The target is an HPr-rel-A system PqqD family peptide chaperone from Oxalobacteraceae.

Target sequence: MKWRAIAGGSSMRNWGDEYVVYNPLSGDSHLLGLAGGQILLKLQQAPLDSKALMEQLATDWQFDSEQDAIAQIDALLTDLGALALIERA

Starting minibinder sequence: MEKKFEVDGIEVVKDSEDSAKVYPSGSITLRNRPGLLNIESKEDFDNFLDKYGVKSLIEVAKAVAAQ

Here is the predicted structure of the unmutated complex.
């Protein structure tokens, strides 16, 4: 299941391990953690599924197992979708 | 119910309980409905951050979510 960032793009800035994001379609602002922010940045470049995201983020993230990594990424994708920052591709 | 408070010198008006929502990942959404942060465009967002800094918006989000 691939995801993509919303049309129009989101404005993003970071401080430490946190990101602030403006969604121009909703008018909302969002505070994201490091993992959510990194996922959103990747999806702004290209549509990806959770396995592709894990492979691109593996060098920066520490996981106990591939199954744990995919589960964490899927949870973050669900939350980003609920924030209206990403959509099914 | 309207609540008025300050975060790092920024006046914030929370006029509904859905002005901030916390998600299972810990993410926080601020609904920029009329009055909360006066952010209505990308330019407003960038100007807010240039004036107050990214850390201040983070602290606003956390403070509103805690109300």

All structures and binding effects here are computer predictions, not measurements.

## Variant 1

Binder Asn32 hydrogen-bonds to target Gly27 and Ser29, while binder Val54 rests against target Arg13, Asn14, Trp15 and Val20. Does mutating asparagine 32 to glutamine and valine 54 to glycine improve complementarity?

No, predicted binding worsens greatly, and no reliable complex emerges. Glycine probably leaves a packing gap, though either mutation could be responsible.

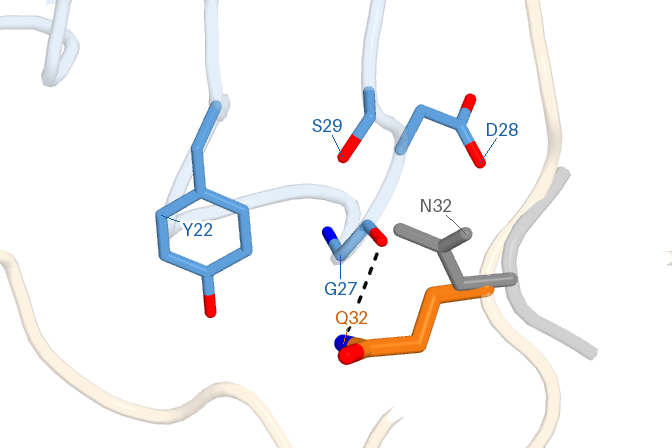
Asparagine 32 to glutamine, with the old side chain gray, the new one orange, and target Tyr22, Gly27, Asp28 and Ser29 blue. Here and below, any dashes link polar atoms that lie close in one sampled model; the text goes by what most predictions agree on, which may be fewer bonds.

## Variant 2

In the binder's first helix, Phe45 covers target Ser11, Val20, Val21 and Tyr22, and Asp46 forms a salt bridge with target Arg13. Do phenylalanine 45 to valine and aspartate 46 to serine favour or disfavour binding?

They strongly disfavour predicted binding, leaving the binder's placement uncertain. Losing a ring and a charge together may cost too much contact.

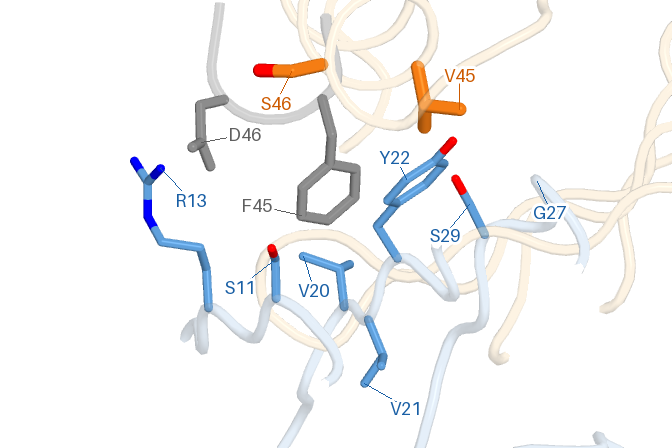
Phenylalanine 45 to valine and aspartate 46 to serine, overlaid on the earlier pose near target Arg13, Val20 and Tyr22.

## Variant 3

Binder Thr29 touches target Asp28 and hydrogen-bonds to His30; binder Val54 lies against the target's Trp15 patch. Are threonine 29 to leucine and valine 54 to leucine together beneficial, detrimental or neutral?

They are predicted to be detrimental. Leu29 reaches target Leu83 but loses the hydrogen bond. Leu54 keeps valine's partners, yet binder Leu49 leaves target Val20, perhaps through crowding.

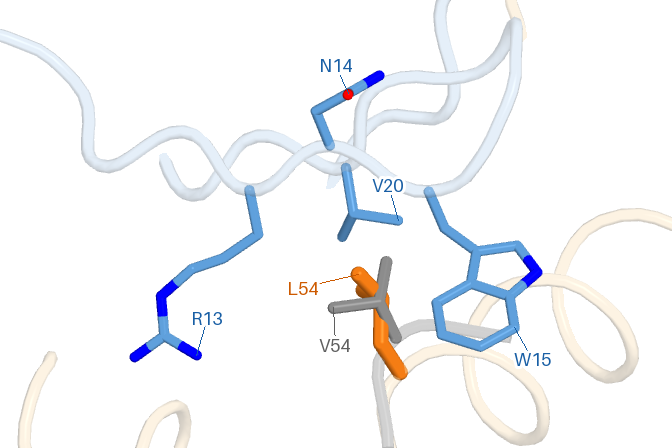
Valine 54 to leucine beside target Arg13, Asn14, Trp15 and Val20.

## Variant 4

Ala61, in the binder's second helix, touches target Leu31. How does alanine 61 to glycine affect the favourability of binding?

It is essentially unaffected in the prediction, and the parent sequence stays. Gly61 only grazes Leu31, suggesting that the methyl group contributes little.

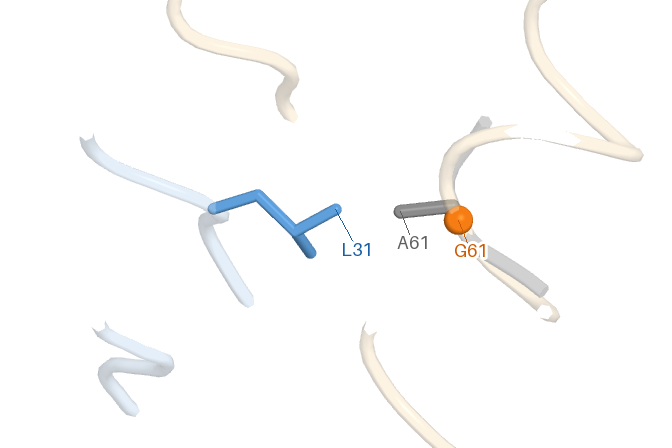
Alanine 61 to glycine beside target Leu31.

## Variant 5

On the binder's fourth strand, Thr29 contacts target Asp28 and His30, and Asn32 contacts target Gly27, Asp28 and Ser29. With threonine 29 to isoleucine and asparagine 32 to leucine, would binding get stronger?

Yes, predicted binding strengthens, and this becomes the parent sequence. Ile29 meets target Leu32, while binder Leu32 pairs backbones with target Ser29. Binder Leu30 switches its backbone partner from target Ser29 to Leu31. The shifted strand pairing may fit better, but neither mutation earns the credit alone.

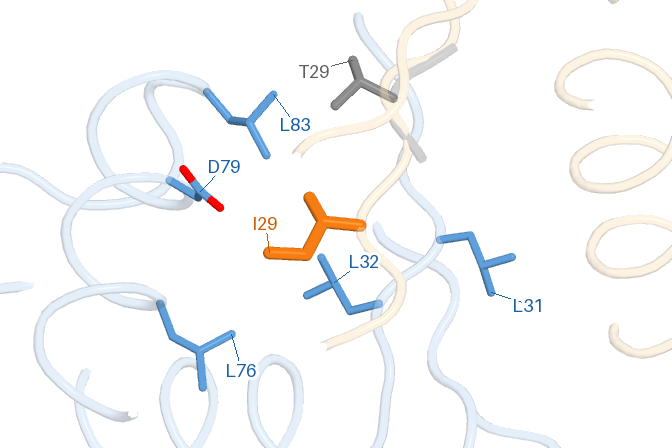
Threonine 29 to isoleucine, with the old binder overlaid on the new pose, near target Leu31, Leu32 and Leu83.

## Variant 6

Leu57, in the binder's second helix, contacts target Val20. Does leucine 57 to valine retain, exceed or fall short of the parent sequence's binding?

It is predicted to fall short. Val57 makes no lasting target contact, and binder Leu49 and Val54 also lose Val20. Valine seems too short to support this hydrophobic cluster.

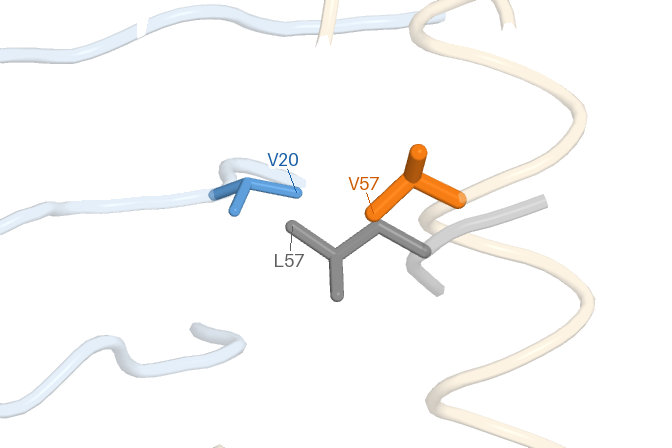
Leucine 57 to valine near target Val20.

## Variant 7

Binder Leu32 pairs with target Ser29, and binder Ile58 touches target Glu18, Val20 and Leu31. Do leucine 32 to isoleucine and isoleucine 58 to leucine improve the fit?

No, modelled binding worsens. Both positions keep their partners, and Leu58 adds target Trp15, so the contacts do not explain the decline.

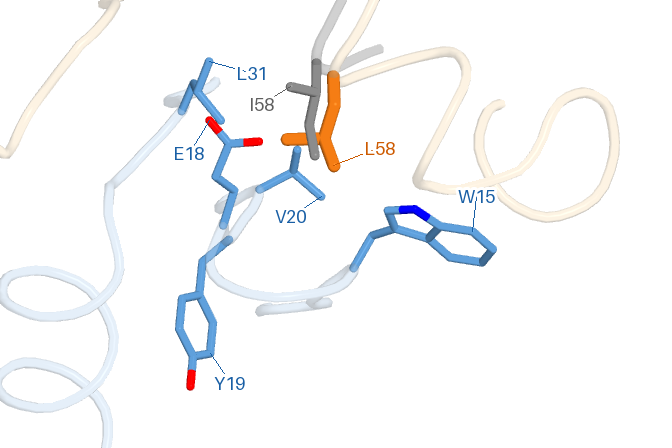
Isoleucine 58 to leucine among target Trp15, Glu18, Val20 and Leu31.

## Variant 8

Val13, on the binder's second strand, has no persistent target contact. Does valine 13 to threonine favour or disfavour binding?

It favours predicted binding and joins the parent sequence. Thr13 also stays off the interface, so contacts offer no explanation.

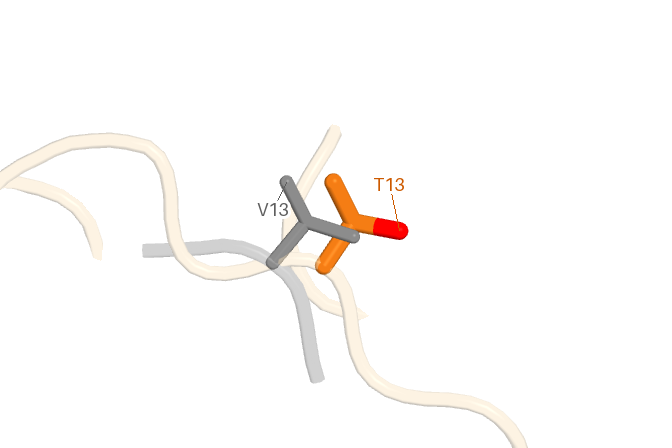
Valine 13 to threonine, with no target residue close enough to show.

## Variant 9

Binder Arg31 lies against target Asp28 and His30, while the backbone of binder loop residue Glu40 hydrogen-bonds to target Tyr22. Are arginine 31 to threonine and glutamate 40 to aspartate beneficial, detrimental or neutral?

The computed effect is detrimental. Asp40 keeps the backbone bond, and Thr31 adds a hydrogen bond to His30, but binder Leu32, Phe45 and Leu49 lose some packing, which may outweigh it.

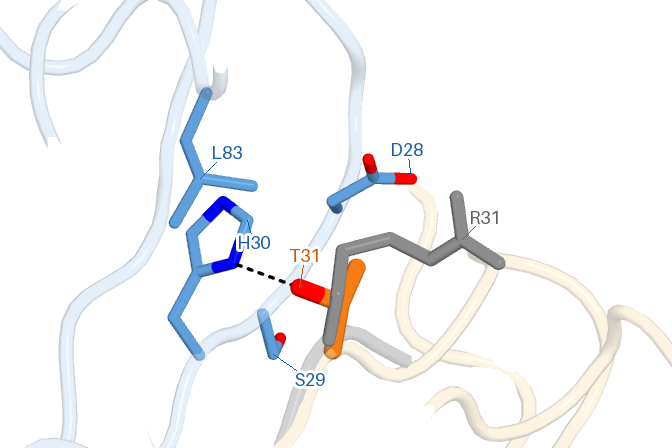
Arginine 31 to threonine near target Asp28, Ser29, His30 and Leu83.

## Variant 10

How does arginine 31 to threonine alone, at the strand position touching target Asp28 and His30, affect the favourability of binding?

Predicted favourability goes down. Thr31 again bonds to His30, while packing on target Ser29 and Val20 diminishes. This mutation is harmful by itself, plausibly because a long, positive side chain better suits acidic Asp28.

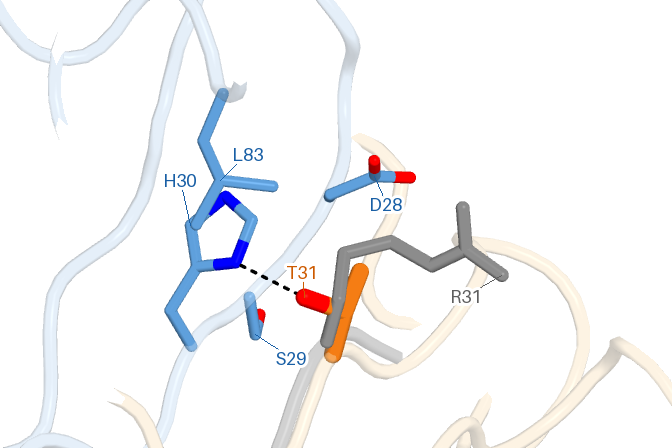
Arginine 31 to threonine beside target Asp28 and His30.

## Variant 11

Lys42, in the binder's first helix, leans on target Tyr22. Would lysine 42 to tryptophan strengthen binding?

No, predicted binding weakens sharply. Trp42 still touches Tyr22, while binder Ser27 loses target Leu76. The bulky ring may be hard to accommodate, but the contacts hardly explain so large a drop.

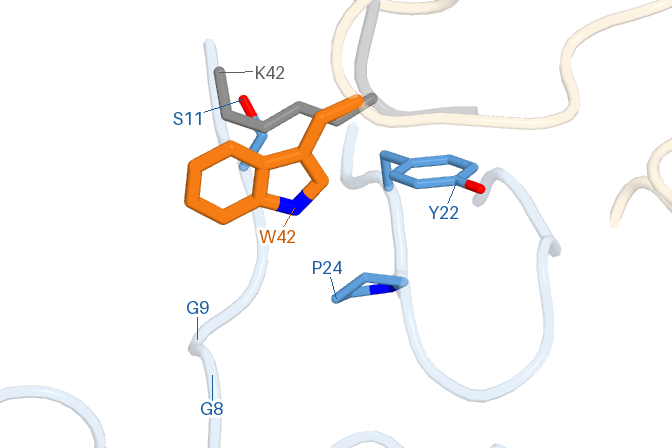
Lysine 42 to tryptophan near target Ser11, Tyr22 and Pro24.

## Variant 12

Binder loop residue Ser25 has no consistent target partner, while binder Arg31 touches target Asp28 and His30. With serine 25 to aspartate and arginine 31 to threonine, does binding match, exceed or fall short of the parent sequence's?

It falls short in the model. Thr31 bonds to His30 as before, and Asp25 sits near target Asp79, where like charges may repel. Since Thr31 hurts alone, the aspartate's share is unclear.

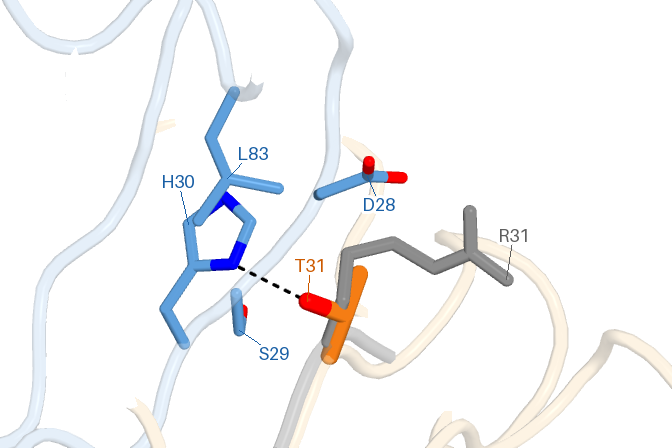
Arginine 31 to threonine facing target Asp28, His30 and Leu83.

## Variant 13

Binder Ile29 contacts target Leu31 and Leu32, with a backbone bond to the former; binder Lys42 touches target Tyr22. Do isoleucine 29 to threonine and lysine 42 to leucine improve complementarity?

No, predicted binding worsens. Leu42 keeps Tyr22 and adds target Ser11, but Thr29 loses the backbone bond and only brushes the leucines. A smaller, polar residue probably suits that greasy surface less well.

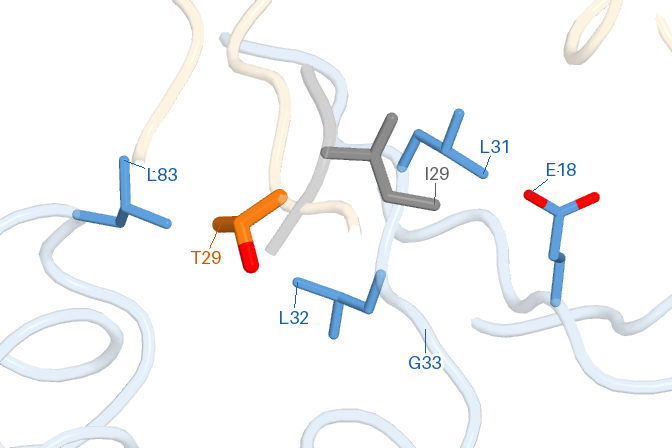
Isoleucine 29 to threonine near target Leu31, Leu32 and Leu83.

## Variant 14

Binder loop residues Ser25 and Leu36 both lack stable target contacts. Do serine 25 to aspartate and leucine 36 to aspartate favour or disfavour binding?

They favour computed binding, and both enter the parent sequence. Asp25 hydrogen-bonds to target Gln72, while Asp36 remains unengaged. Target Asp79 gains a salt bridge from binder Lys21 and a hydrogen bond from binder Tyr23. This polar network may explain the gain, although Asp25 did not produce it in variant 12.

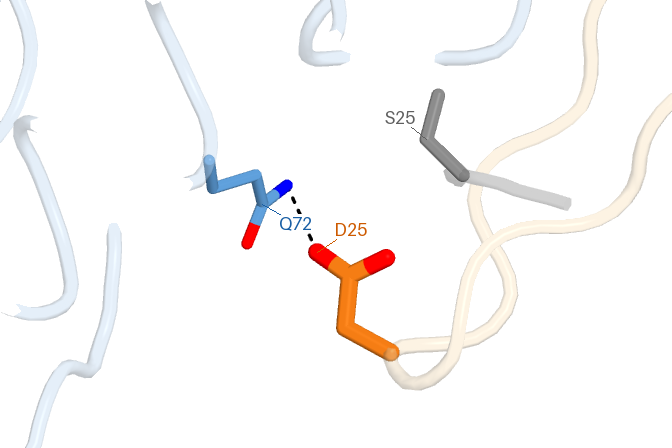
Serine 25 to aspartate near target Gln72, with the old binder overlaid on the new pose.

## Variant 15

Binder Ile28 pairs backbones with target Gly33, and binder Phe45 covers target Ser11, Val20, Val21 and Tyr22. Are isoleucine 28 to phenylalanine and phenylalanine 45 to histidine beneficial, detrimental or neutral?

They are predicted to be severely detrimental. Phe28 loses the pairing, and His45 keeps only Tyr22. Histidine may be too small and polar for this patch, though either loss could matter.

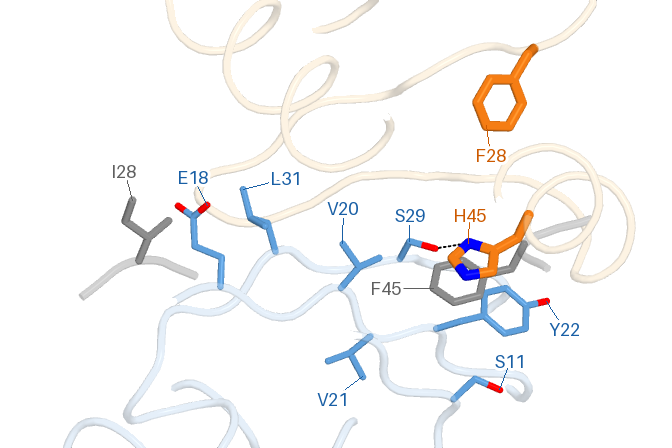
Phenylalanine 45 to histidine and isoleucine 28 to phenylalanine, with target Ser11, Val20, Tyr22 and Leu31.

## Variant 16

Binder Leu32 pairs with target Ser29, and binder Leu57 touches target Val20. How do leucine 32 to glutamine and leucine 57 to phenylalanine affect the favourability of binding?

Computed favourability drops steeply. Both keep their partners, and Phe57 also reaches Ser29, so the contacts leave the loss unexplained.

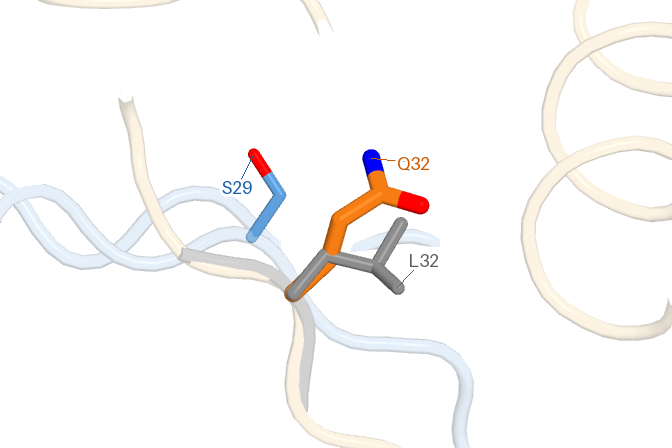
Leucine 32 to glutamine beside target Ser29.

## Variant 17

Binder Arg31 now forms a salt bridge with target Asp28 and touches His30 and Leu83; binder Leu32 pairs with target Ser29. Would arginine 31 to aspartate and leucine 32 to asparagine strengthen binding?

No, it is expected to weaken greatly. Both new residues merely skim the target, and backbone bonds to target Ser29 and Gly33 disappear. Repulsion between binder Asp31 and target Asp28 may help loosen the strand.

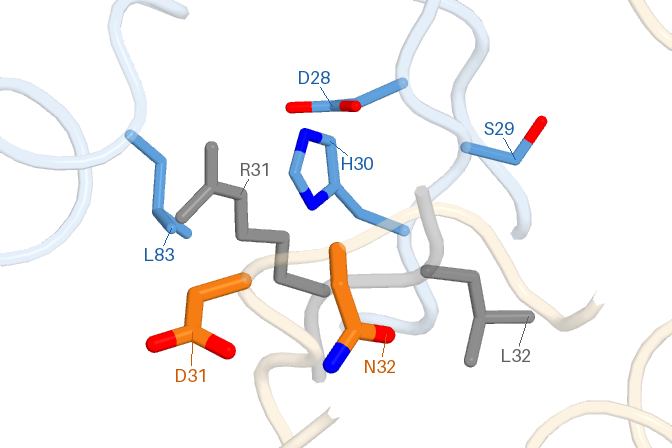
Arginine 31 to aspartate and leucine 32 to asparagine near target Asp28, Ser29 and His30.

## Variant 18

Binder Asp25 hydrogen-bonds to target Gln72, and binder Ile28 pairs with target Gly33. Does a variant with aspartate 25 to glutamine and isoleucine 28 to lysine retain, exceed or fall short of the parent sequence's binding?

Its predicted binding falls short. Lys28 keeps the backbone pairing, but Gln25 scarcely meets Gln72. The lost hydrogen bond is a plausible cause, though lysine may contribute.

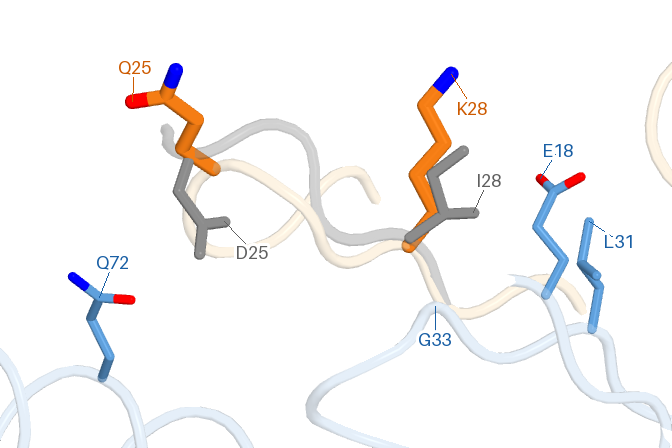
Isoleucine 28 to lysine and aspartate 25 to glutamine, with target Glu18, Leu31, Gly33 and Gln72.

## What the target wants

The best design is variant 14, with far better predicted binding than the start. It carries valine 13 to threonine, serine 25 to aspartate, threonine 29 to isoleucine, asparagine 32 to leucine and leucine 36 to aspartate.

Final sequence: MEKKFEVDGIEVTKDSEDSAKVYPDGSIILRLRPGDLNIESKEDFDNFLDKYGVKSLIEVAKAVAAQ

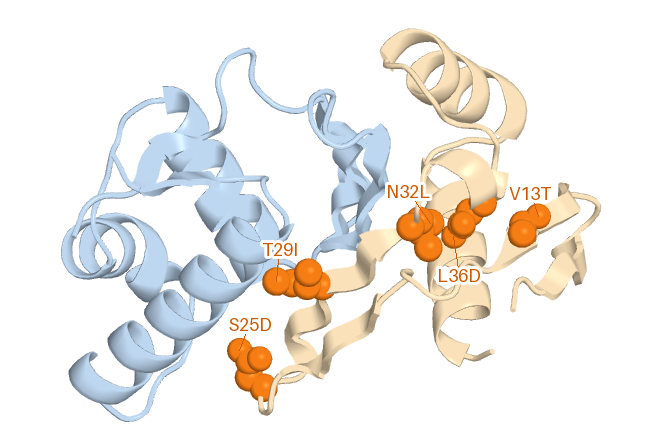
The final complex, with the target pale blue, the binder pale orange and the mutated side chains as orange spheres.

The predictions favour a binder strand paired along target Ser29 to Gly33. It carries hydrophobic Ile29 against target Leu32 and Leu80, positive Arg31 beside target Asp28, and Leu32 against target Ser29. From the binder's helices, they favour aromatic Phe45 and aliphatic Leu49, Val54, Leu57 and Ile58 over the target surface around Trp15, Val20 and Tyr22. Binder Lys21, Tyr23 and Asp25 supply polar partners for target Asp79 and Gln72, while binder Thr13 helps without direct contact.

On the binder, the predictions argue against threonine at 31, tryptophan at 42 and a shorter side chain at 57. Paired mutations also caution, less conclusively, against a negative charge at 31, polar residues at 29 or 32, and smaller residues at 45 or 54.